Target, a thioredoxin-like fold domain-containing protein: MGKLILLKKHNCTGCELVDLYLTNEGIHYHTYDVEAAPELAAKYGVMSVPVLLKLDDEGEEVDRIVGYAPDAISQMIE

Starting antibody Fv, numbered sequentially along each chain: VH: EVQLVQSGAEVKKPGESLKISCKGSGYDFTLHWIGWVRQMPGKGLEWMGDIFPLTSKIYYSEKFKVQVTISADKSISTAYLQWSSLKASDTAMYYCARWADTDSAYADYWGQGTLVTVSS VL: DIVMTQTPLSLSVTPGQPASISCRSSQSFPEGDGYGLPHWYLQKPGQSPQLLIYEISNRFEGVPDRFSGSGSGTDFTLKISRVEAEDVGVYYCMQNRQTPTTFGQGTKVEIK

The two are predicted to dock like this:
Amino acid sequence: MGKLILLKKHNCTGCELVDLYLTNEGIHYHTYDVEAAPELAAKYGVMSVPVLLKLDDEGEEVDRIVGYAPDAISQMIE
Amino acid sequence: EVQLVQSGAEVKKPGESLKISCKGSGYDFTLHWIGWVRQMPGKGLEWMGDIFPLTSKIYYSEKFKVQVTISADKSISTAYLQWSSLKASDTAMYYCARWADTDSAYADYWGQGTLVTVSS
Amino acid sequence: DIVMTQTPLSLSVTPGQPASISCRSSQSFPEGDGYGLPHWYLQKPGQSPQLLIYEISNRFEGVPDRFSGSGSGTDFTLKISRVEAEDVGVYYCMQNRQTPTTFGQGTKVEIK
Repeated sequence: MGKLILLKKHNCTGCELVDLYLTNEGIHYHTYDVEAAPELAAKYGVMSVPVLLKLDDEGEEVDRIVGYAPDAISQMIE
Repeated sequence: EVQLVQSGAEVKKPGESLKISCKGSGYDFTLHWIGWVRQMPGKGLEWMGDIFPLTSKIYYSEKFKVQVTISADKSISTAYLQWSSLKASDTAMYYCARWADTDSAYADYWGQGTLVTVSS
Repeated sequence: DIVMTQTPLSLSVTPGQPASISCRSSQSFPEGDGYGLPHWYLQKPGQSPQLLIYEISNRFEGVPDRFSGSGSGTDFTLKISRVEAEDVGVYYCMQNRQTPTTFGQGTKVEIK
């Protein structure tokens, strides 16, 4: 399974729902706050939140999900 | 029709406790951040903090985080702002506001305000 | 913290004339992303704040088209093409790109 990164910000409803979904499913992931680390959003061309990125071991993006989409998230982590 | 209805005006003395309320209706209360905004007499708007009722996640302004407690009871669609010990400097109008469910996170609906007067 | 600085702090306007309010942020809002763009609120006398413009230039539902917003980077503007008596009150810009959420100082608009 590739590394999972959730880009989020404060007051983002979809961000809290993705956090809740991943936590309830017991999925390991890292969160990055675009308010505190805008360079990461720029690196991956993230234009909105939430975005869940799947990265390879080199840090290259292999997949992404924009918004709260639990069916797509489930497919991504299979 | 989205509505936020706040509890009535309060007249208190320094050192007293207070809990004011904001009841949301016309939408799914648990899926929107609710924020609290202070307006001191004749002054502008100050964000105090907000809560996401579904998870009870809370952010506080550094200025207010040791002075107030924000909470919510999602079973009755109500958010709260409370003080354990009021000061005269807490005299202000307090608004609750609902954040839109977009990634830009702006306040789209506001309560009517609760005037809190703290005087000896 | 991102500081939002409004100018002017007060306007006295003849009915039917245009008005323009400036808001400058202490940090740039980068081009190419859409999250955390500034917003505009109106607080009429004795009332709660109400949303006018969200994300720089989008009018909220029910807001007349005489209100418009523009800007980029650090400089944002609210314009009222023809001020009416019902437009009196205090106008605030607001950012929620970065915690803490901050408002401008307010611009009081009056009819002369």

All structures and effects on binding here are a prediction model's plausible guesses, not measurements.

## Trial 1

Problem. Light Asn96, in CDR-L3, hydrogen-bonds to target Asn11 and, through its backbone, to target Lys9. What does N96H do?

Solution. The modelled interaction gets much weaker, and the antibody cannot be placed reliably. The bulkier ring probably cannot reproduce the small amide's bonding geometry.

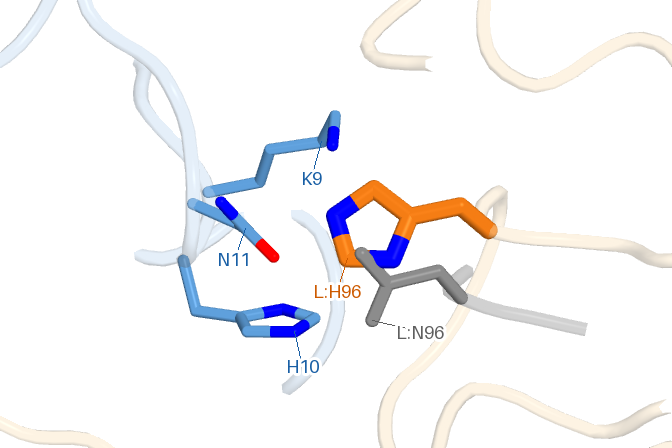
Light N96H beside target Lys9, His10 and Asn11, with the old side chain gray, the new one orange and target residues blue. Only one of the repeated predictions is pictured each time, with dashes for its possible hydrogen bonds; the text counts only contacts that most of the models share.

## Trial 2

Problem. Light Arg97 grazes target Lys9 and Glu35, while light Thr99 hydrogen-bonds to target His10 and Glu35. How does R97Y/T99S fare?

Solution. It is a predicted loss. Tyr97's backbone bonds to target Lys9, but Ser99 merely rests against target His10. Losing threonine's bonds may be the cost, though neither swap is isolated.

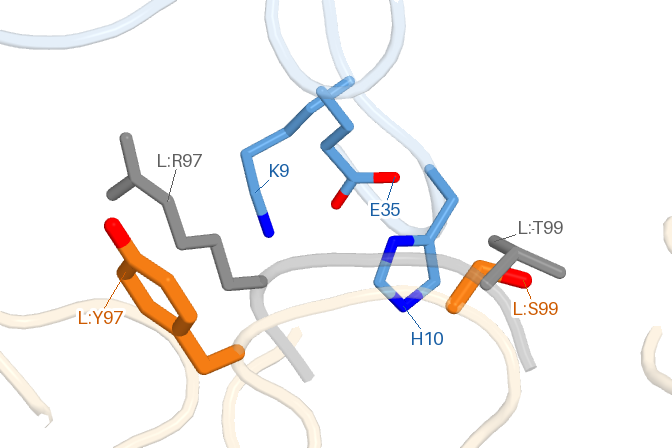
Light R97Y/T99S with target Lys9, His10 and Glu35.

## Trial 3

Problem. In CDR-H2, heavy Asp50 hydrogen-bonds to target His10 and Asn11, and heavy Tyr59 lies against that histidine. What follows from D50S/Y59E?

Solution. The calculation disfavors the pair and yields no trustworthy complex. Serine may fall short of aspartate's partners, and glutamate offers the histidine no ring.

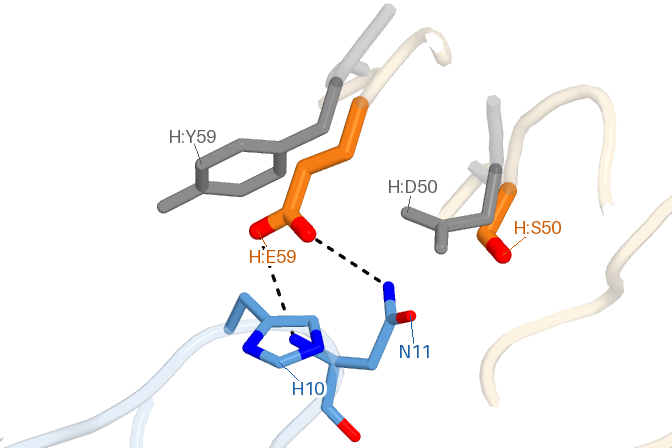
Heavy D50S/Y59E with target His10 and Asn11.

## Trial 4

Problem. Light Arg97 only brushes target Lys9 and Glu35. Does R97P matter?

Solution. The swap is expected to hurt. Pro97 still skims target Glu35, but heavy Lys57 loses its salt bridge to target Glu16. Proline may constrain the loop and shift the whole fit.

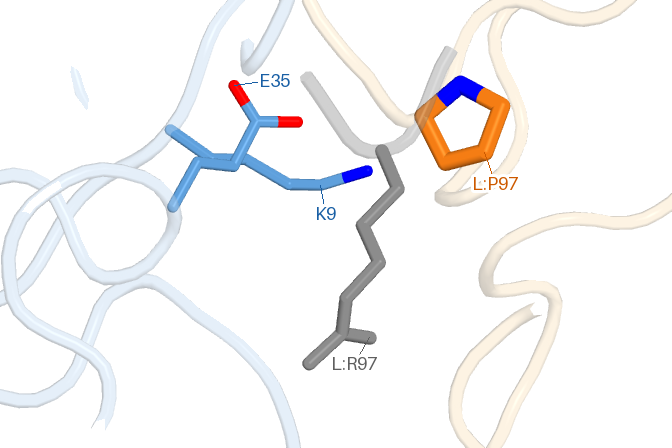
Light R97P near target Lys9 and Glu35.

## Trial 5

Problem. In CDR-H1, heavy His32 grazes target Thr13, and heavy Trp33 covers target His10, Asn11 and Glu16. What about H32Q/W33H?

Solution. Binding is predicted to weaken. Gln32 stays peripheral, His33 meets target Asn11, Cys12 and Glu16, and heavy Lys57's salt bridge disappears. The smaller ring plausibly fills this space less well.

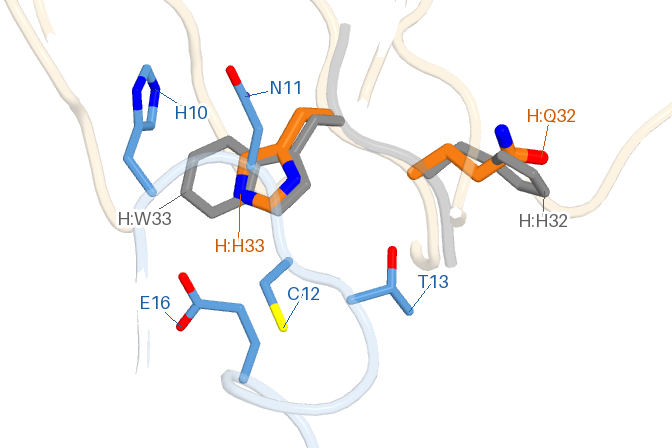
Heavy H32Q/W33H with target His10 through Thr13 and Glu16.

## Trial 6

Problem. Heavy Asp108, in CDR-H3, has no lasting contact with the target. What does D108S change?

Solution. The modelled interaction gets weaker. Ser108 also stays clear, yet heavy Trp33 leaves target His10 and heavy Lys57 loses its salt bridge. Direct contacts at position 108 cannot explain this; aspartate may support the loop's shape.

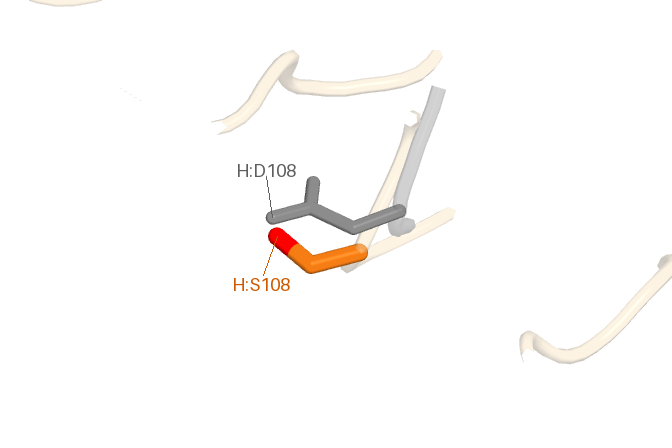
Heavy D108S, with no target residue near enough to draw.

## Trial 7

Problem. Heavy Leu31 bonds through its backbone to target Thr13, and heavy Tyr59 leans on target His10. How does L31F/Y59H do?

Solution. A large predicted loss follows, with no dependable binding arrangement. Phenylalanine might crowd the target helix, but the two effects cannot be separated.

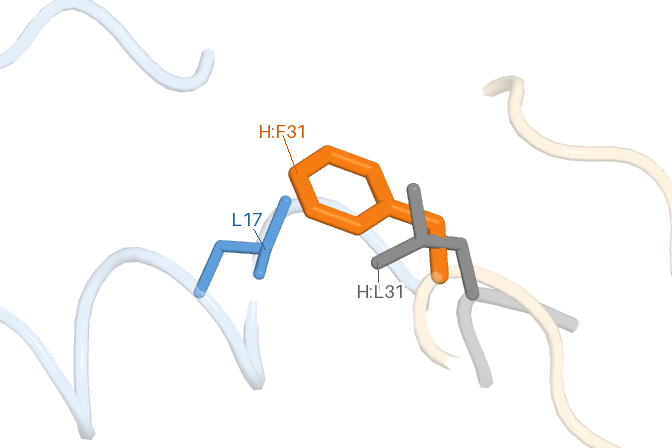
Heavy L31F near target Leu17.

## Trial 8

Problem. Heavy Leu54, in CDR-H2, sits against Leu20 on a target helix. What is the effect of L54F?

Solution. It is disfavored by the calculation, and the docking becomes uncertain. Both side chains are hydrophobic, so size or shape is the likely difficulty.

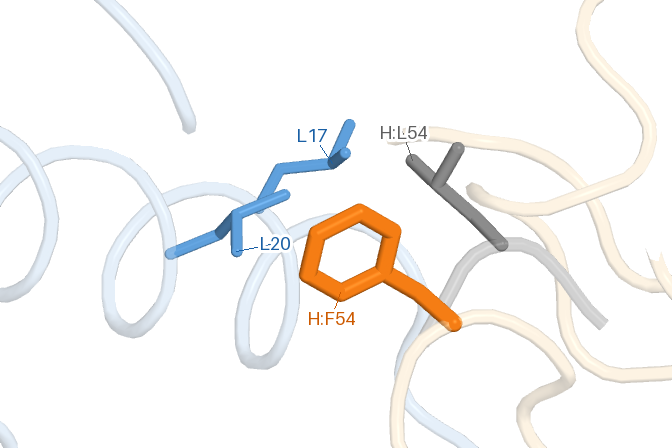
Heavy L54F with target Leu17 and Leu20.

## Trial 9

Problem. Heavy Ala105 touches target Asn11, and light Thr99 bonds to target His10 and Glu35. What comes of heavy A105S with light T99S?

Solution. Together they are predicted to weaken binding. Ser105 bonds to target Lys9 and the Asn11 backbone, but Ser99 lacks threonine's bonds, and heavy Asp50 loses its bond to target His10. The new polar contacts apparently do not compensate.

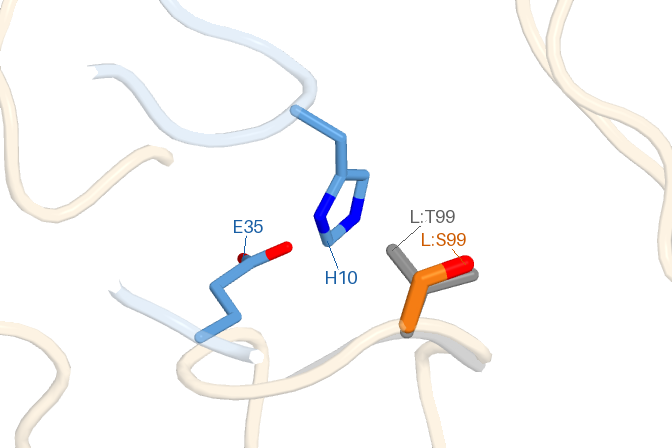
Light T99S with target His10 and Glu35.

## Trial 10

Problem. Heavy Asp50 bonds to target His10 and Asn11, with heavy Tyr59 flanking the histidine. Does D50T/Y59H help or hurt?

Solution. It is expected to hurt badly, and no convincing complex emerges. Removing the carboxylate, a good hydrogen-bond acceptor, is a suspect shared with trial 3.

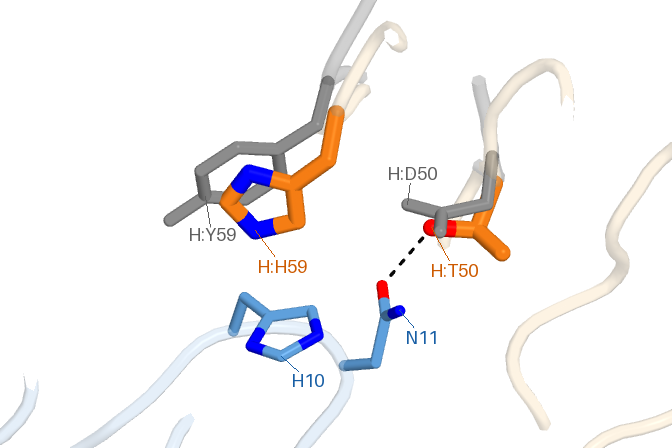
Heavy D50T/Y59H with target His10 and Asn11.

## Trial 11

Problem. Light Asp33, in CDR-L1, rests on target Met47. What does D33I do?

Solution. The modelled interaction gets stronger, and this becomes the parent sequence. Ile33 keeps the contact, while heavy Asp103 gains a hydrogen bond to the backbone of target Val49. Methionine's nonpolar side chain probably suits a hydrocarbon neighbor better than a charge that prefers water.

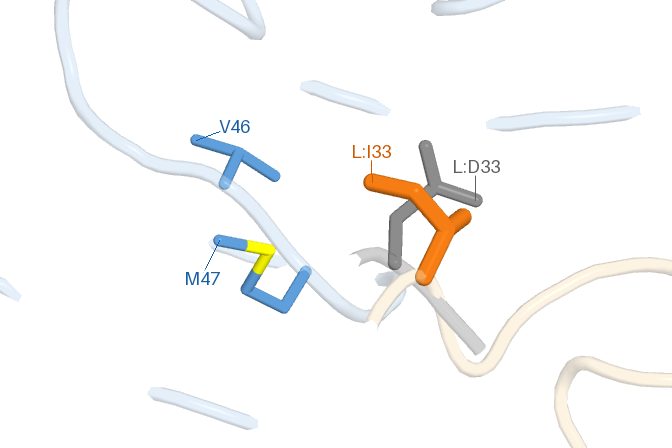
Light D33I with target Val46 and Met47.

## Trial 12

Problem. Heavy Leu31's backbone bonds to target Thr13, and light Gly36 skims target Lys9. How does heavy L31Y with light G36P compare with the new parent sequence?

Solution. The result is a predicted loss. Tyr31 lies against target Leu17, Pro36 makes no consistent contact, and heavy Asp103's new bond goes. Either ring bulk or a stiffer loop could be responsible.

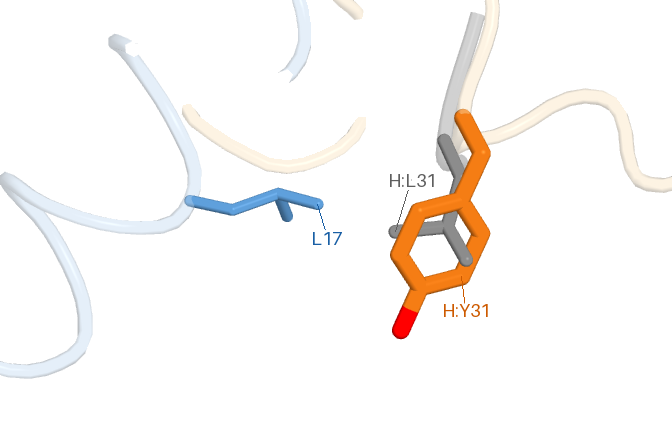
Heavy L31Y near target Leu17.

## Trial 13

Problem. Heavy Trp33 spans target His10, Asn11 and Glu16, and light Arg97 now presses on target Glu35. What about heavy W33S with light R97H?

Solution. The calculation strongly disfavors them and finds no reliable placement. Serine probably leaves a gap where tryptophan's broad ring lay, consistent with trial 5.

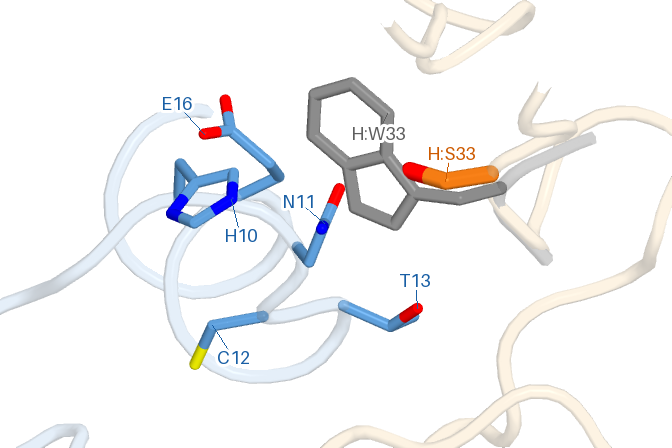
Heavy W33S with target His10 through Thr13 and Glu16.

## Trial 14

Problem. Light Gly34 shares a backbone-to-backbone hydrogen bond with target Met47, and light Arg97 contacts target Glu35. How does G34K/R97Y fare?

Solution. It is a predicted gain, and both swaps join the parent sequence. Lys34 keeps the bond and adds contact with target Ser48, while Tyr97 just brushes target Lys9 and Glu35. The added packing may help, but neither swap can be credited alone.

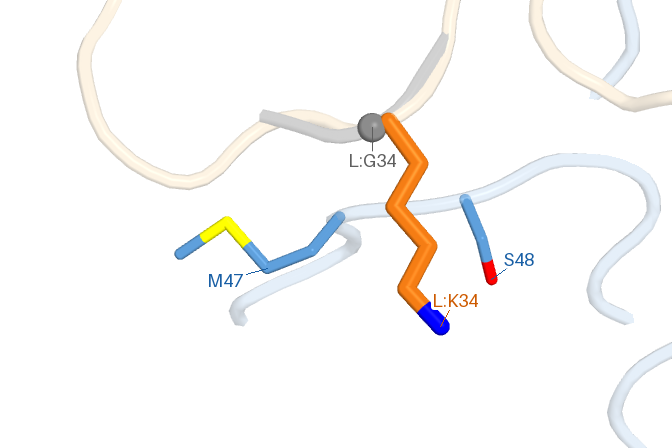
Light G34K with target Met47 and Ser48.

## Trial 15

Problem. Heavy Trp99, in CDR-H3, touches and hydrogen-bonds to target Asn11; light Ile33 now only grazes target Met47. What follows from heavy W99K with light I33D?

Solution. Predicted binding weakens. Lys99 keeps both kinds of contact, but light Asp33 drifts off the target. Undoing trial 11 probably contributes, and a flexible cation may replace the ring poorly.

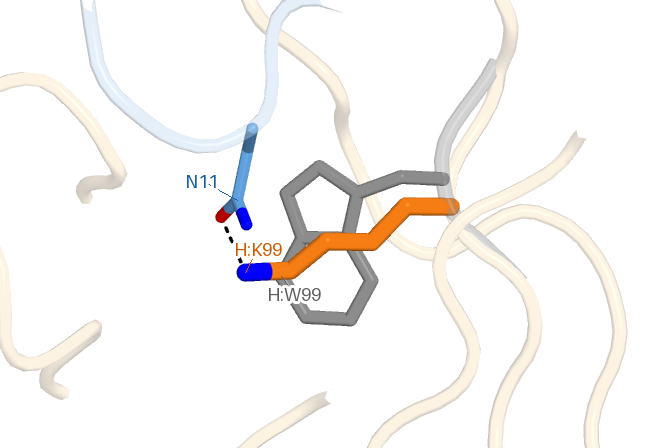
Heavy W99K beside target Asn11.

## Trial 16

Problem. Heavy Tyr59 rests on target His10, and heavy Trp99 lies against and bonds to target Asn11. What does Y59H/W99Y do?

Solution. The pair is predicted to strengthen binding and enters the parent sequence. Both new rings keep their partners, though Tyr99 lacks the hydrogen bond. Target His10 now bonds to light Asn96 instead of heavy Asp50, and heavy Asp103's backbone bonds to target Lys9. Smaller rings may let the target loop settle differently. The losses in trials 7 and 10 may therefore reflect the swaps accompanying Y59H.

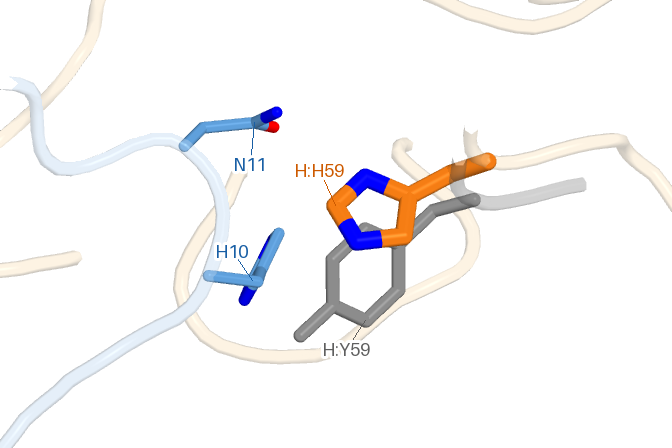
Heavy Y59H with target His10 and Asn11.

## Trial 17

Problem. Heavy Lys57 forms a salt bridge with target Glu16 but lies near the like-charged target Lys8. Light Asn96 bonds to target Lys9, His10 and Asn11. What comes of heavy K57E with light N96L?

Solution. The modelled interaction gets far weaker, leaving no credible complex. Glutamate may repel target Glu16, and leucine's side chain cannot hydrogen-bond; either could outweigh any relief near target Lys8.

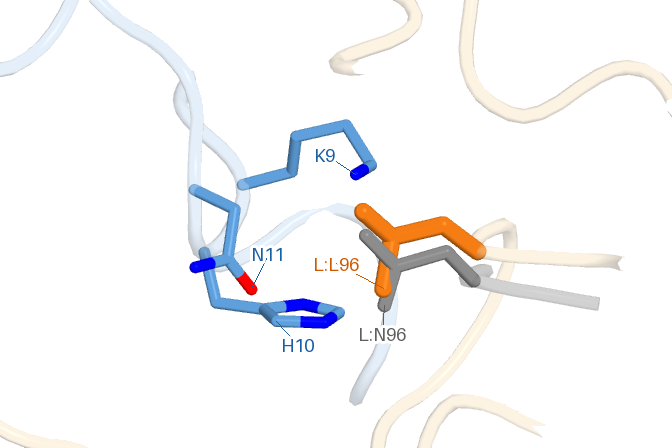
Light N96L with target Lys9, His10 and Asn11.

## What this target wants

The best design comes from trial 16 and carries heavy Y59H/W99Y and light D33I/G34K/R97Y. Its interface is confidently modelled, with a large predicted gain over the start.

Final sequence: VH: EVQLVQSGAEVKKPGESLKISCKGSGYDFTLHWIGWVRQMPGKGLEWMGDIFPLTSKIHYSEKFKVQVTISADKSISTAYLQWSSLKASDTAMYYCARYADTDSAYADYWGQGTLVTVSS VL: DIVMTQTPLSLSVTPGQPASISCRSSQSFPEGIKYGLPHWYLQKPGQSPQLLIYEISNRFEGVPDRFSGSGSGTDFTLKISRVEAEDVGVYYCMQNYQTPTTFGQGTKVEIK

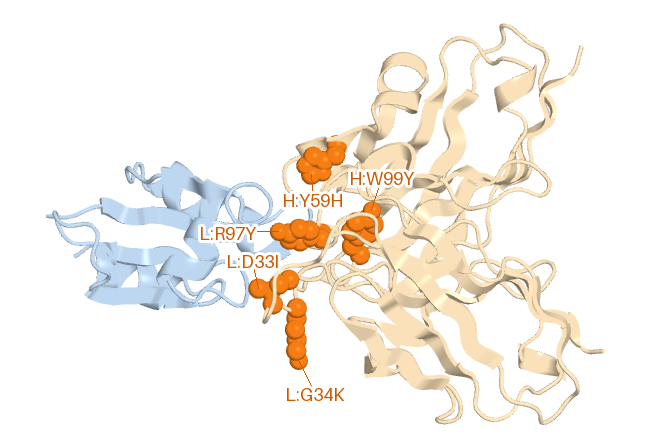
The final complex, with the target pale blue, the binder pale orange and side chains that differ from the start as orange spheres.

The predictions favor surrounding target His10 and Asn11 with compact hydrogen-bonding groups, at light Asn96 and heavy Asp50, and with rings, at heavy Trp33, His59 and Tyr99. Along the target loop from Met47 to Val49, they favor hydrophobic light Ile33, alongside the untested contacts of light Tyr35 and heavy Asp103. Light Lys34 and Tyr97 are supported only as a pair. They also favor keeping positive heavy Lys57 opposite target Glu16, and leucines at heavy 31 and 54 by the target helix.

The calculation disfavors aromatic replacements for those leucines, shrinking heavy Trp33, replacing light Asn96, removing the acids at heavy 50 or 108, proline at light 97 and serine at light 99. Many of these preferences rest on paired swaps, so they are less certain than those tested singly.